# Side-chain substitutions in a minibinder against an EsaB/YukD family protein

The starting design was a 93-residue minibinder whose first two helices lay against an EsaB/YukD family protein from unclassified Bacillota. All structures and binding outcomes described here were predicted computationally, and none was measured.

Target sequence: MKACQNVIVTLTIGDEQLDVELPAFLPVAEVNARVLEMLRALYPQVYGSCTAIRLYDQGAPIAESRTLASCGIWDGASLQGRAVLE

Starting binder sequence: DPNLSPAERAQIYHESRAMTAIIIIRRLIAYLEGLQASGAKPGEVPGGMTEEEIKTTFRNIRNLVEEVKRNLDEKHPLVVEVLRLFKELEKLL

In silico complex, binder last:
Amino acid sequence: MKACQNVIVTLTIGDEQLDVELPAFLPVAEVNARVLEMLRALYPQVYGSCTAIRLYDQGAPIAESRTLASCGIWDGASLQGRAVLE
Amino acid sequence: DPNLSPAERAQIYHESRAMTAIIIIRRLIAYLEGLQASGAKPGEVPGGMTEEEIKTTFRNIRNLVEEVKRNLDEKHPLVVEVLRLFKELEKLL
């Protein structure tokens, strides 16, 4: 049973590059929420007012209804993030 | 650490990248050794890694190993371990 498998990816957002462990088989909407919580905790002065994060793979946004696994995103992948402000 | 120099911050960052490489390489080695022990082929195990997943993970690993080699001294203990594990991984593929 591999349904709870995580992947370790490199996230580039702003001036930061972070290695993060993300659930590979959950909807990306939930992955984005986890990334946001992490960024708010690590960089509250930068991301405290941020309401959402969008993840990108090679310049293309990752659809929130899909999983990282369904998008071919496995250990060692590089992803980009953008803050969404409201 | 707010008092670290830029060179010290870079060193710590690349050491972290090397540790990540070690974790990821060990994960793939463990999976491939399990396949060999069971006699199964990639894609034959329900819930296991497909051939494409293995190929993609290996490509990502190779890129990370090259990054580690470019940014840390070749005698650094983490670099020595990354390279040892990568050679082990190559033998399994």
């Amino acid at each position: 049973m591999k349904a709870c498998q995580n992947v370790i990816v490199t996230l580039t957002i702003g001036d930061e590059q972070l290695d993060v462990e993300l659930p590979a088989f959950l909807p990306v909407a939930e992955v984005n929420a986890r990334v946001l919580e992490m960024l708010r905790a690590l960089y509250p002065q930068v991301y405290g007012s941020c309401t959402a994060i969008r993840l990108y793979d090679q310049g293309a946004p990752i659809a929130e209804s899909r999983t990282l696994a369904s998008c071919g995103i496995w250990d060692g992948a590089s992803l980009q993030g953008r803050a969404v402000l409201e | 650490d707010p008092n670290l120099s830029p060179a010290e911050r870079a060193q710590i960052y690349h050491e972290s990248r090397a540790m990540t490489a070690i974790i990821i390489i060990r994960r793939l080695i463990a999976y491939l050794e399990g396949l060999q022990a069971s006699g199964a082929k990639p894609g034959e195990v329900p819930g296991g890694m497909t051939e494409e997943e293995i190929k993609t993970t290996f490509r990502n690993i190779r890129n990370l190993v090259e990054e580690v080699k470019r940014n840390l001294d070749e005698k650094h203990p983490l670099v020595v371990e990354v390279l040892r594990l990568f050679k082990e991984l190559e033998k399994l593929l």

Helix 1 of the binder faced the target's strands. Its Y13 met target Q17, R17 reached target T10 and D19, and T20 hydrogen-bonded to that same D19. Farther along, I24 rested on target I8 and D75, while R27 touched target N6 and I8 and formed salt bridges with E21 and D75. From helix 2, E53 and T56 leaned on target W74, and N60 met the adjoining loop at D75 and G76.

## 1. Y13T/I24Y

Binder Y13 had hydrogen-bonded to target Q17, and binder I24 had rested on target I8 and D75. This mutant shrank the first side chain and enlarged the second. The predicted effect was strongly negative, and the starting design was retained.

No reliable binding pose emerged. A tyrosine may have been too bulky for the space at position 24, but the two substitutions were not separated.

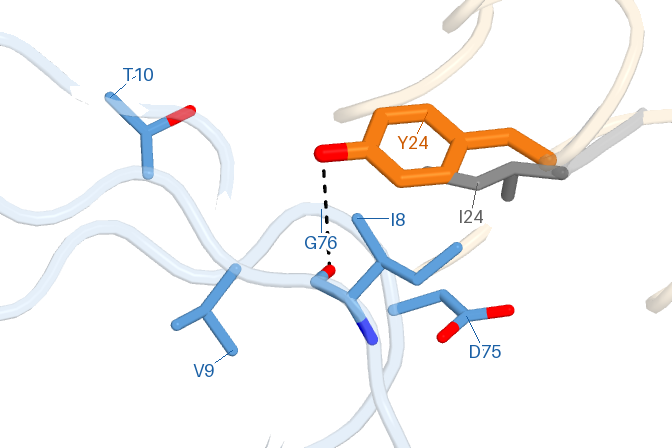
I24Y is shown with the old side chain in gray, the new one in orange, and target I8, V9, T10, D75 and G76 in blue. Throughout, dashed lines are the polar contacts of just the one model drawn; the text counts only contacts that most of the models share.

## 2. Y13L/R17E

Leucine replaced the tyrosine beside target Q17, and glutamate replaced binder R17, which had a hydrogen bond to target T10 and a salt bridge to D19. The pair was expected to reduce affinity greatly and was discarded.

The binder could not be placed with confidence. Charge reversal was a plausible cause, since it would set one carboxylate against another at target D19.

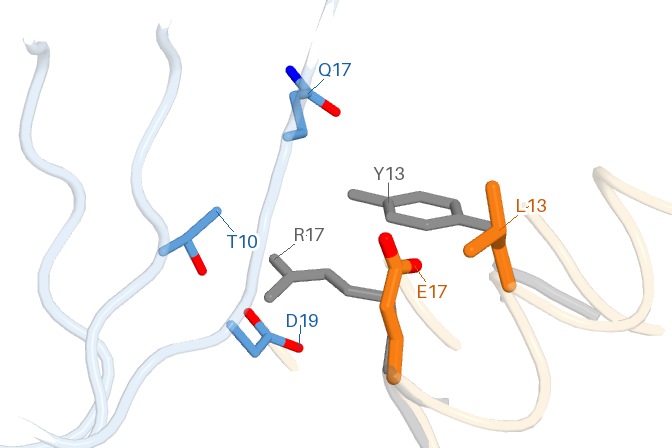
Y13L/R17E is overlaid on the earlier design's pose, beside target T10, Q17 and D19.

## 3. Y13K

Binder Y13, which both lay against target Q17 and hydrogen-bonded to it, was changed alone to lysine. This mutant was a better predicted binder and became the best design so far.

K13 still lay against Q17, though without the hydrogen bond in this model. The contacts did not explain the gain; perhaps the site was better off without the large tyrosine ring.

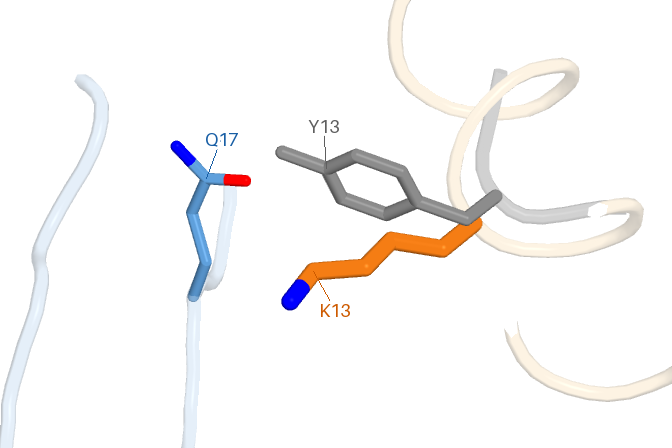
Y13K is shown next to target Q17.

## 4. K13L

The new lysine, resting on target Q17, was exchanged for an uncharged leucine. Predicted affinity was about the same, so K13 stayed.

L13 only grazed Q17. Because leucine served as well as lysine, the previous gain probably did not depend on positive charge. The result also pointed toward R17E as the main liability in mutant 2.

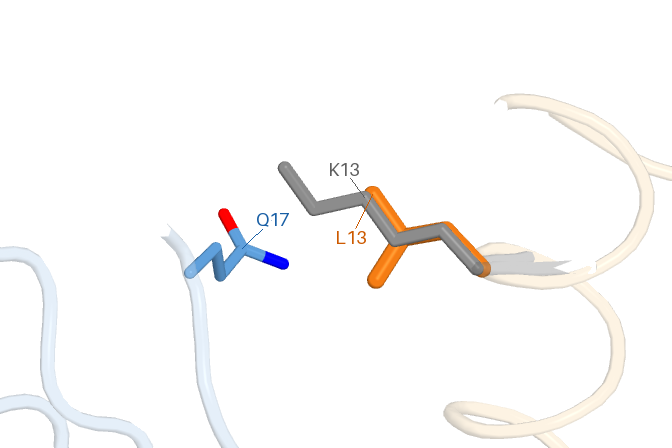
K13L is shown next to target Q17.

## 5. R27Q

In the best design so far, binder R27 hydrogen-bonded to the backbone of target N6, lay across I8 and formed a salt bridge with D75. Substituting glutamine was expected to reduce affinity, and arginine was kept.

Q27 made only faint contact with target I8 and D75. Glutamine can donate hydrogen bonds, but it is shorter and neutral, so it likely lacked both the reach and the charge suited to this acidic patch.

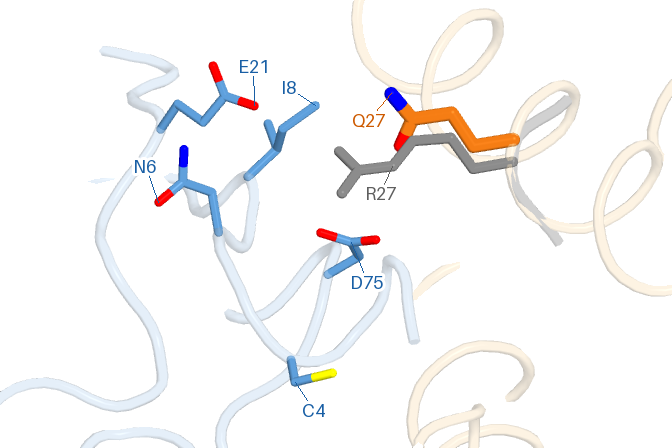
R27Q is shown among target C4, N6, I8, E21 and D75.

## 6. E52A

Binder E52, in helix 2, had no consistent contact with the target. Trimming it to alanine had a neutral predicted effect, and the substitution was not carried forward.

A52 found no partner either, which suggested that this position contributed little to the interface.

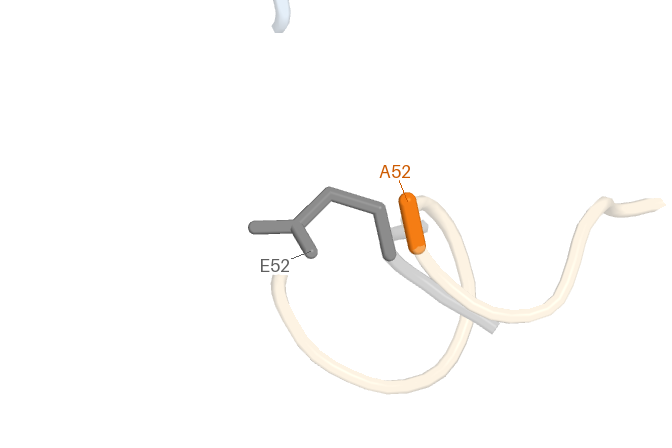
E52A is shown with no target residue near enough to draw.

## 7. P46V

Valine replaced P46, a binder loop residue that brushed target M1. The mutant was neither a better nor a poorer predicted binder, so proline remained.

V46 had no stable contact with the target. Neither the light touch nor proline's restriction of the backbone appeared to matter much.

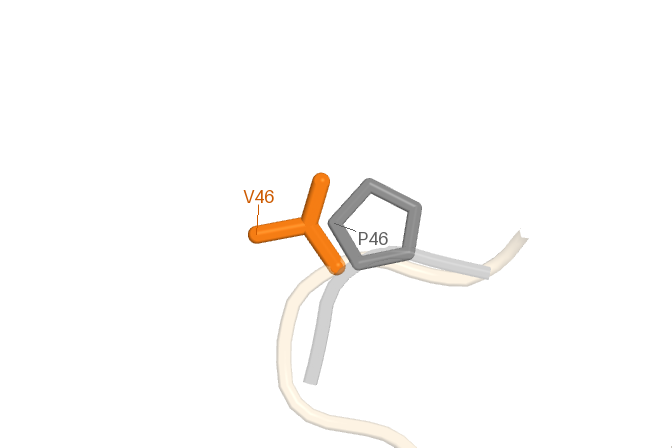
P46V is shown with no target residue in drawing range.

## 8. V45F

The neighboring binder residue, V45, also skimmed target M1 and was enlarged to phenylalanine. Expected affinity hardly moved, and valine was retained.

F45 made no lasting target contact. Extra hydrophobic surface generally helps only when it is buried, and this ring apparently found nothing on the target to cover.

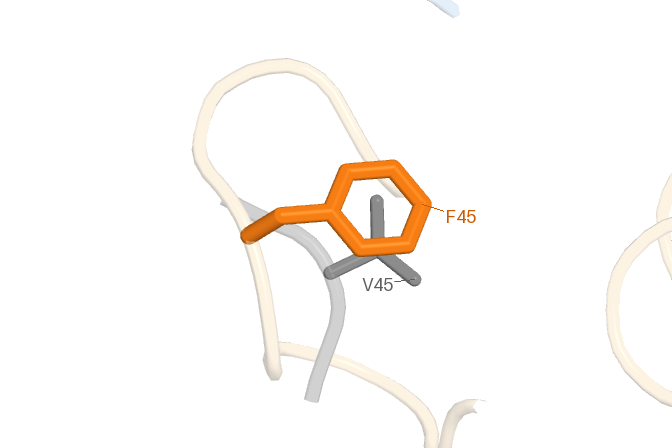
V45F is shown with the old binder overlaid on the new pose and no target residue close enough to draw.

## 9. G48S

Binder G48, in the same loop, lightly touched target M1 and K2. Changing it to serine left predicted affinity essentially unchanged, and the substitution was set aside.

S48 did not engage the target consistently, so its hydroxyl seemed to have gained no partner there.

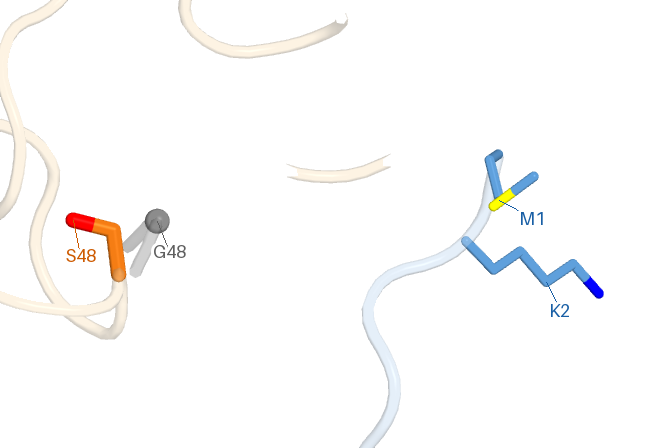
G48S is shown near target M1 and K2.

## 10. G48W

The same glycine, at the edge of target M1 and K2, was next replaced by tryptophan. The predicted effect was again neutral, and glycine stayed.

W48 did settle against target M1, showing that an added contact need not improve a design. Chain ends are often mobile, which may have limited the value of this one.

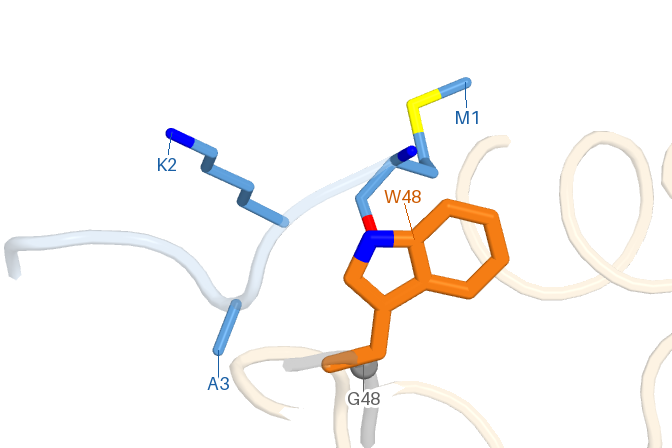
G48W is shown near target M1, K2 and A3.

## 11. R27Y/P46R

Tyrosine replaced binder R27, the partner of target N6, I8 and D75, while arginine replaced binder P46 near target M1. The result was a much poorer predicted binder and was dropped.

Y27 merely brushed target D75, and R46 had only slight contact with M1. Losing the salt bridge and backbone hydrogen bond at position 27 was the likely cause, in line with R27Q, although P46R was not tested alone.

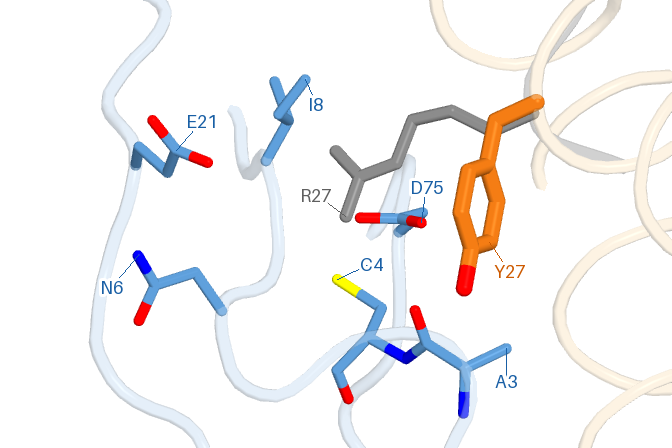
R27Y is shown among target A3, C4, N6, I8, E21 and D75.

## 12. E53D

Binder E53 leaned on target W74, and aspartate preserved its charge while shortening it by one methylene group. The substitution was expected to enhance affinity, and it joined Y13K in the best design so far.

D53 kept the packing and added a hydrogen bond to W74, plausibly because the shorter side chain positioned its carboxylate better. Contacts shifted elsewhere too: binder I23 now met target I8, while binder R17 and T56 lost their packing against target T10 and W74, respectively. The benefit may therefore have involved a wider resettling of the interface.

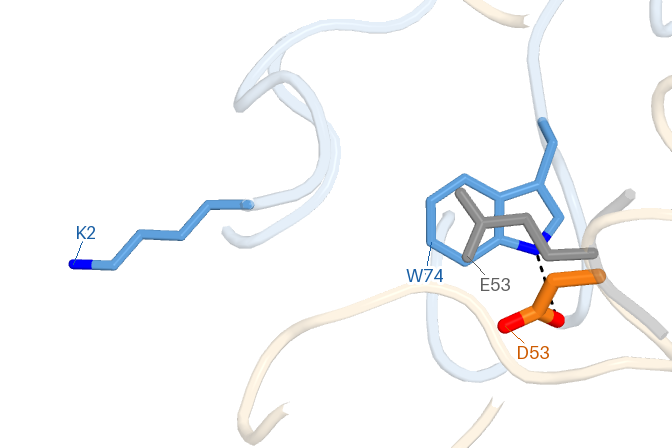
E53D is shown with target K2 and W74.

## 13. R17Q/M49V

Binder R17, bonded to target T10 and D19, became glutamine, and binder M49, a loop residue lying on target W74, became valine. Together they had a large negative predicted effect, and neither was adopted.

Q17 of the binder only grazed Q17 and D19 of the target, while V49 rested on target M1 and W74. Binder I23 lost its contact with target I8, and a hydrogen bond from binder K13 to target Q17, present in the parent model, also disappeared. Loss of the D19 salt bridge probably mattered, but either substitution could have contributed.

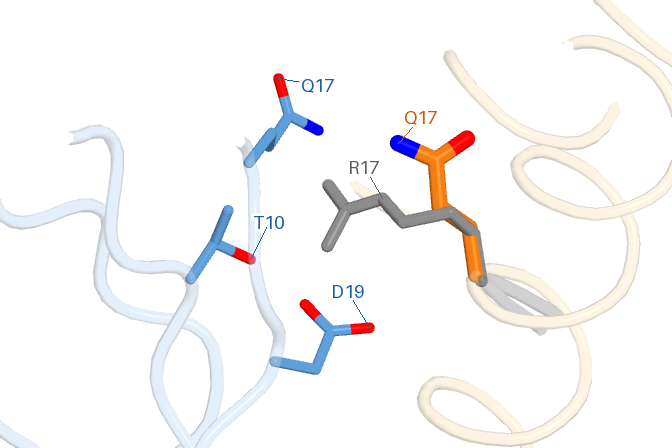
R17Q is shown facing target T10, Q17 and D19.

## 14. L28F/N60D

Binder L28 had no regular target contact, whereas binder N60 hydrogen-bonded to the backbone of target D75 and sat against G76. With phenylalanine and aspartate in their places, the predicted effect was positive. Both were carried into the best design so far.

F28 still had no steady partner on the target, and D60 kept the G76 contact but lost the hydrogen bond. These contacts did not account for the improvement. The ring might have altered packing within the binder, but neither substitution could be credited individually.

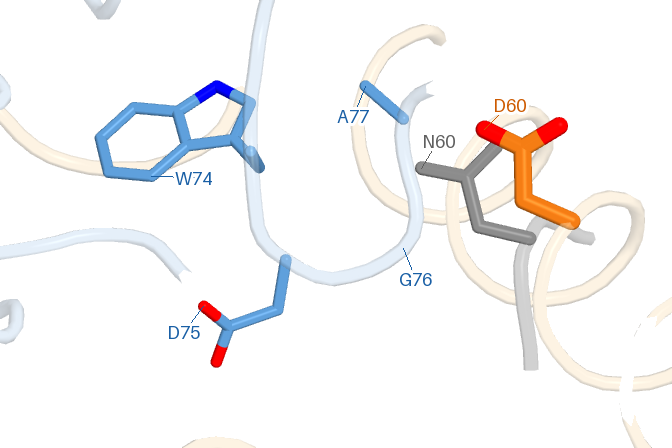
N60D is shown beside target W74, D75, G76 and A77.

## 15. V45F

Binder V45 now sat more firmly against target M1, giving the phenylalanine substitution a different setting from that of mutant 8. It produced a comparable predicted binder, and valine again stayed.

F45 only skimmed M1. Loosening this contact at no evident cost supported the idea that packing on the target's first residue counted for little.

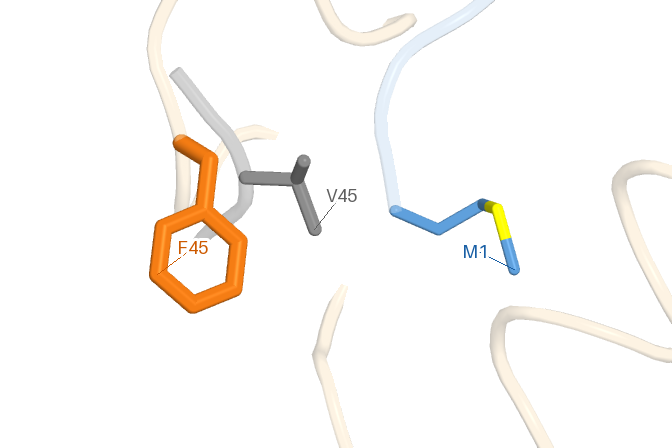
V45F is shown beside target M1.

## 16. M49V

Binder M49, lying on target W74, was changed to valine, this time by itself. The substitution was expected to reduce affinity, so methionine was kept.

V49 still touched W74, so the loss was not simply a missing contact. A long, flexible methionine may have fitted the broad indole ring better than a short, branched valine. The decline was smaller than in mutant 13, suggesting that R17Q had added harm there, although the parent designs differed.

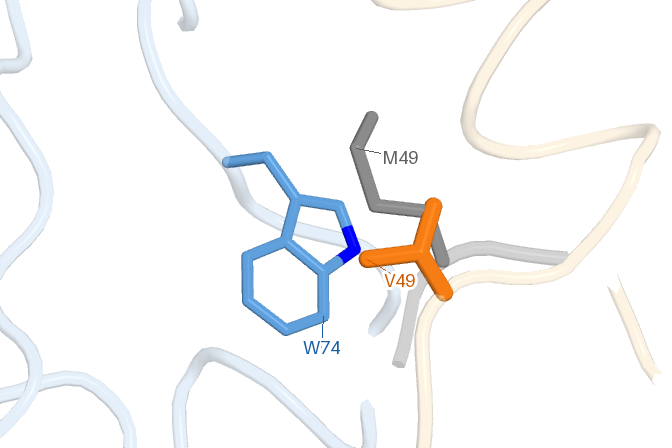
M49V is shown against target W74.

## 17. K13H

By this stage binder K13 made only marginal contact with target Q17. Histidine in its place brought no appreciable change in predicted affinity, and lysine remained.

H13 formed a hydrogen bond to Q17. Such bonds can yield little when they merely replace bonds to water, which may explain why neither histidine nor tyrosine outperformed lysine.

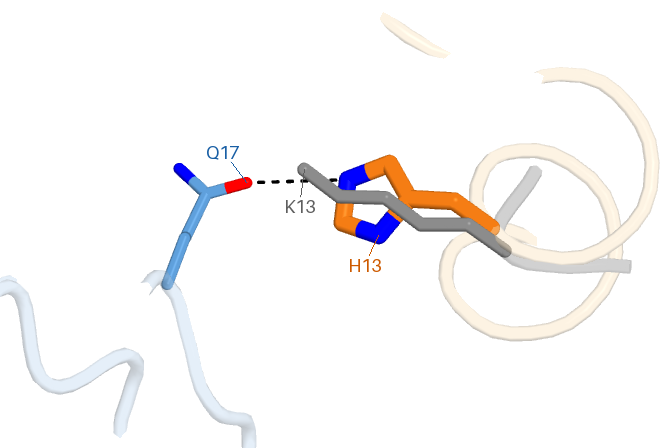
K13H is shown next to target Q17.

## 18. R27I

Isoleucine replaced binder R27, which at this point bonded to the backbone of target N6, covered I8 and formed salt bridges with both E21 and D75. The mutant was expected to reduce affinity sharply and was rejected.

No dependable pose was obtained. Isoleucine could in principle pack against I8, but its side chain offers neither charge nor hydrogen bonds. As with glutamine and tyrosine, the likely problem was that it could not fill all of arginine's roles.

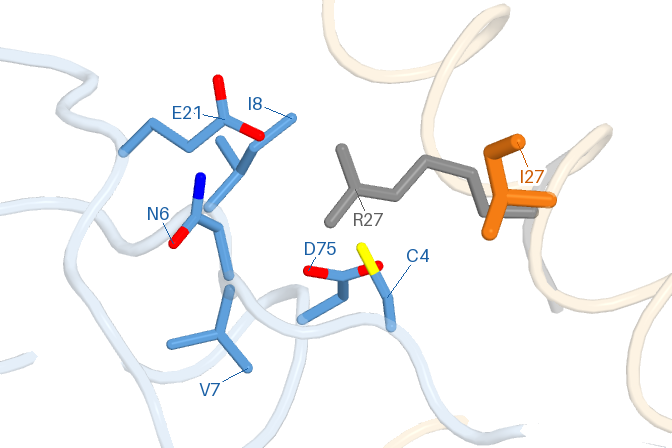
R27I is overlaid on the earlier design's pose, among target C4, N6, V7, I8, E21 and D75.

## The final design and what the target favors

The best design overall was mutant 14, which carried Y13K/L28F/E53D/N60D. It was a far better predicted binder than the starting design, and its interface was modelled with confidence.

Final binder sequence: DPNLSPAERAQIKHESRAMTAIIIIRRFIAYLEGLQASGAKPGEVPGGMTEEDIKTTFRDIRNLVEEVKRNLDEKHPLVVEVLRLFKELEKLL

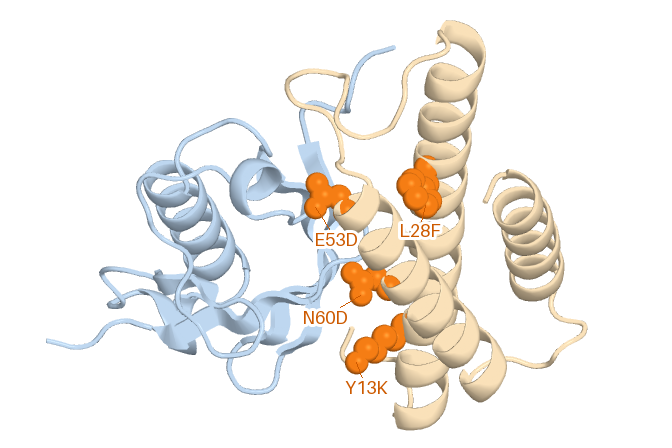
The final complex is shown with the target in pale blue, the binder in pale orange and the side chains that differ from the start as orange spheres.

The predictions favored two arginines on binder helix 1, facing the target's acidic residues: R27 for E21, D75 and the N6 backbone, and R17 for D19 and T10. The evidence was firmer for R27, since R17 was changed only in double mutants. Between them, binder T20 hydrogen-bonded to target D19, and the aliphatic I23 and I24 covered target I8, though none of these three was varied alone.

Around target W74, the predictions favored a flexible methionine at binder position 49 and a short hydrogen-bond acceptor, aspartate, at 53. Binder D60, against target G76, was supported only as a pair with F28. Position 13 accepted lysine, leucine or histidine about equally, with tyrosine less favorable. Binder Y31, L35 and V45 touched the target's N-terminal end, but single substitutions at loop positions 45, 46 and 48 gained nothing, nor did one at 52.

On these predictions, the changes to avoid were removing either arginine, shortening M49 to valine and, more tentatively, placing a bulky ring at position 24.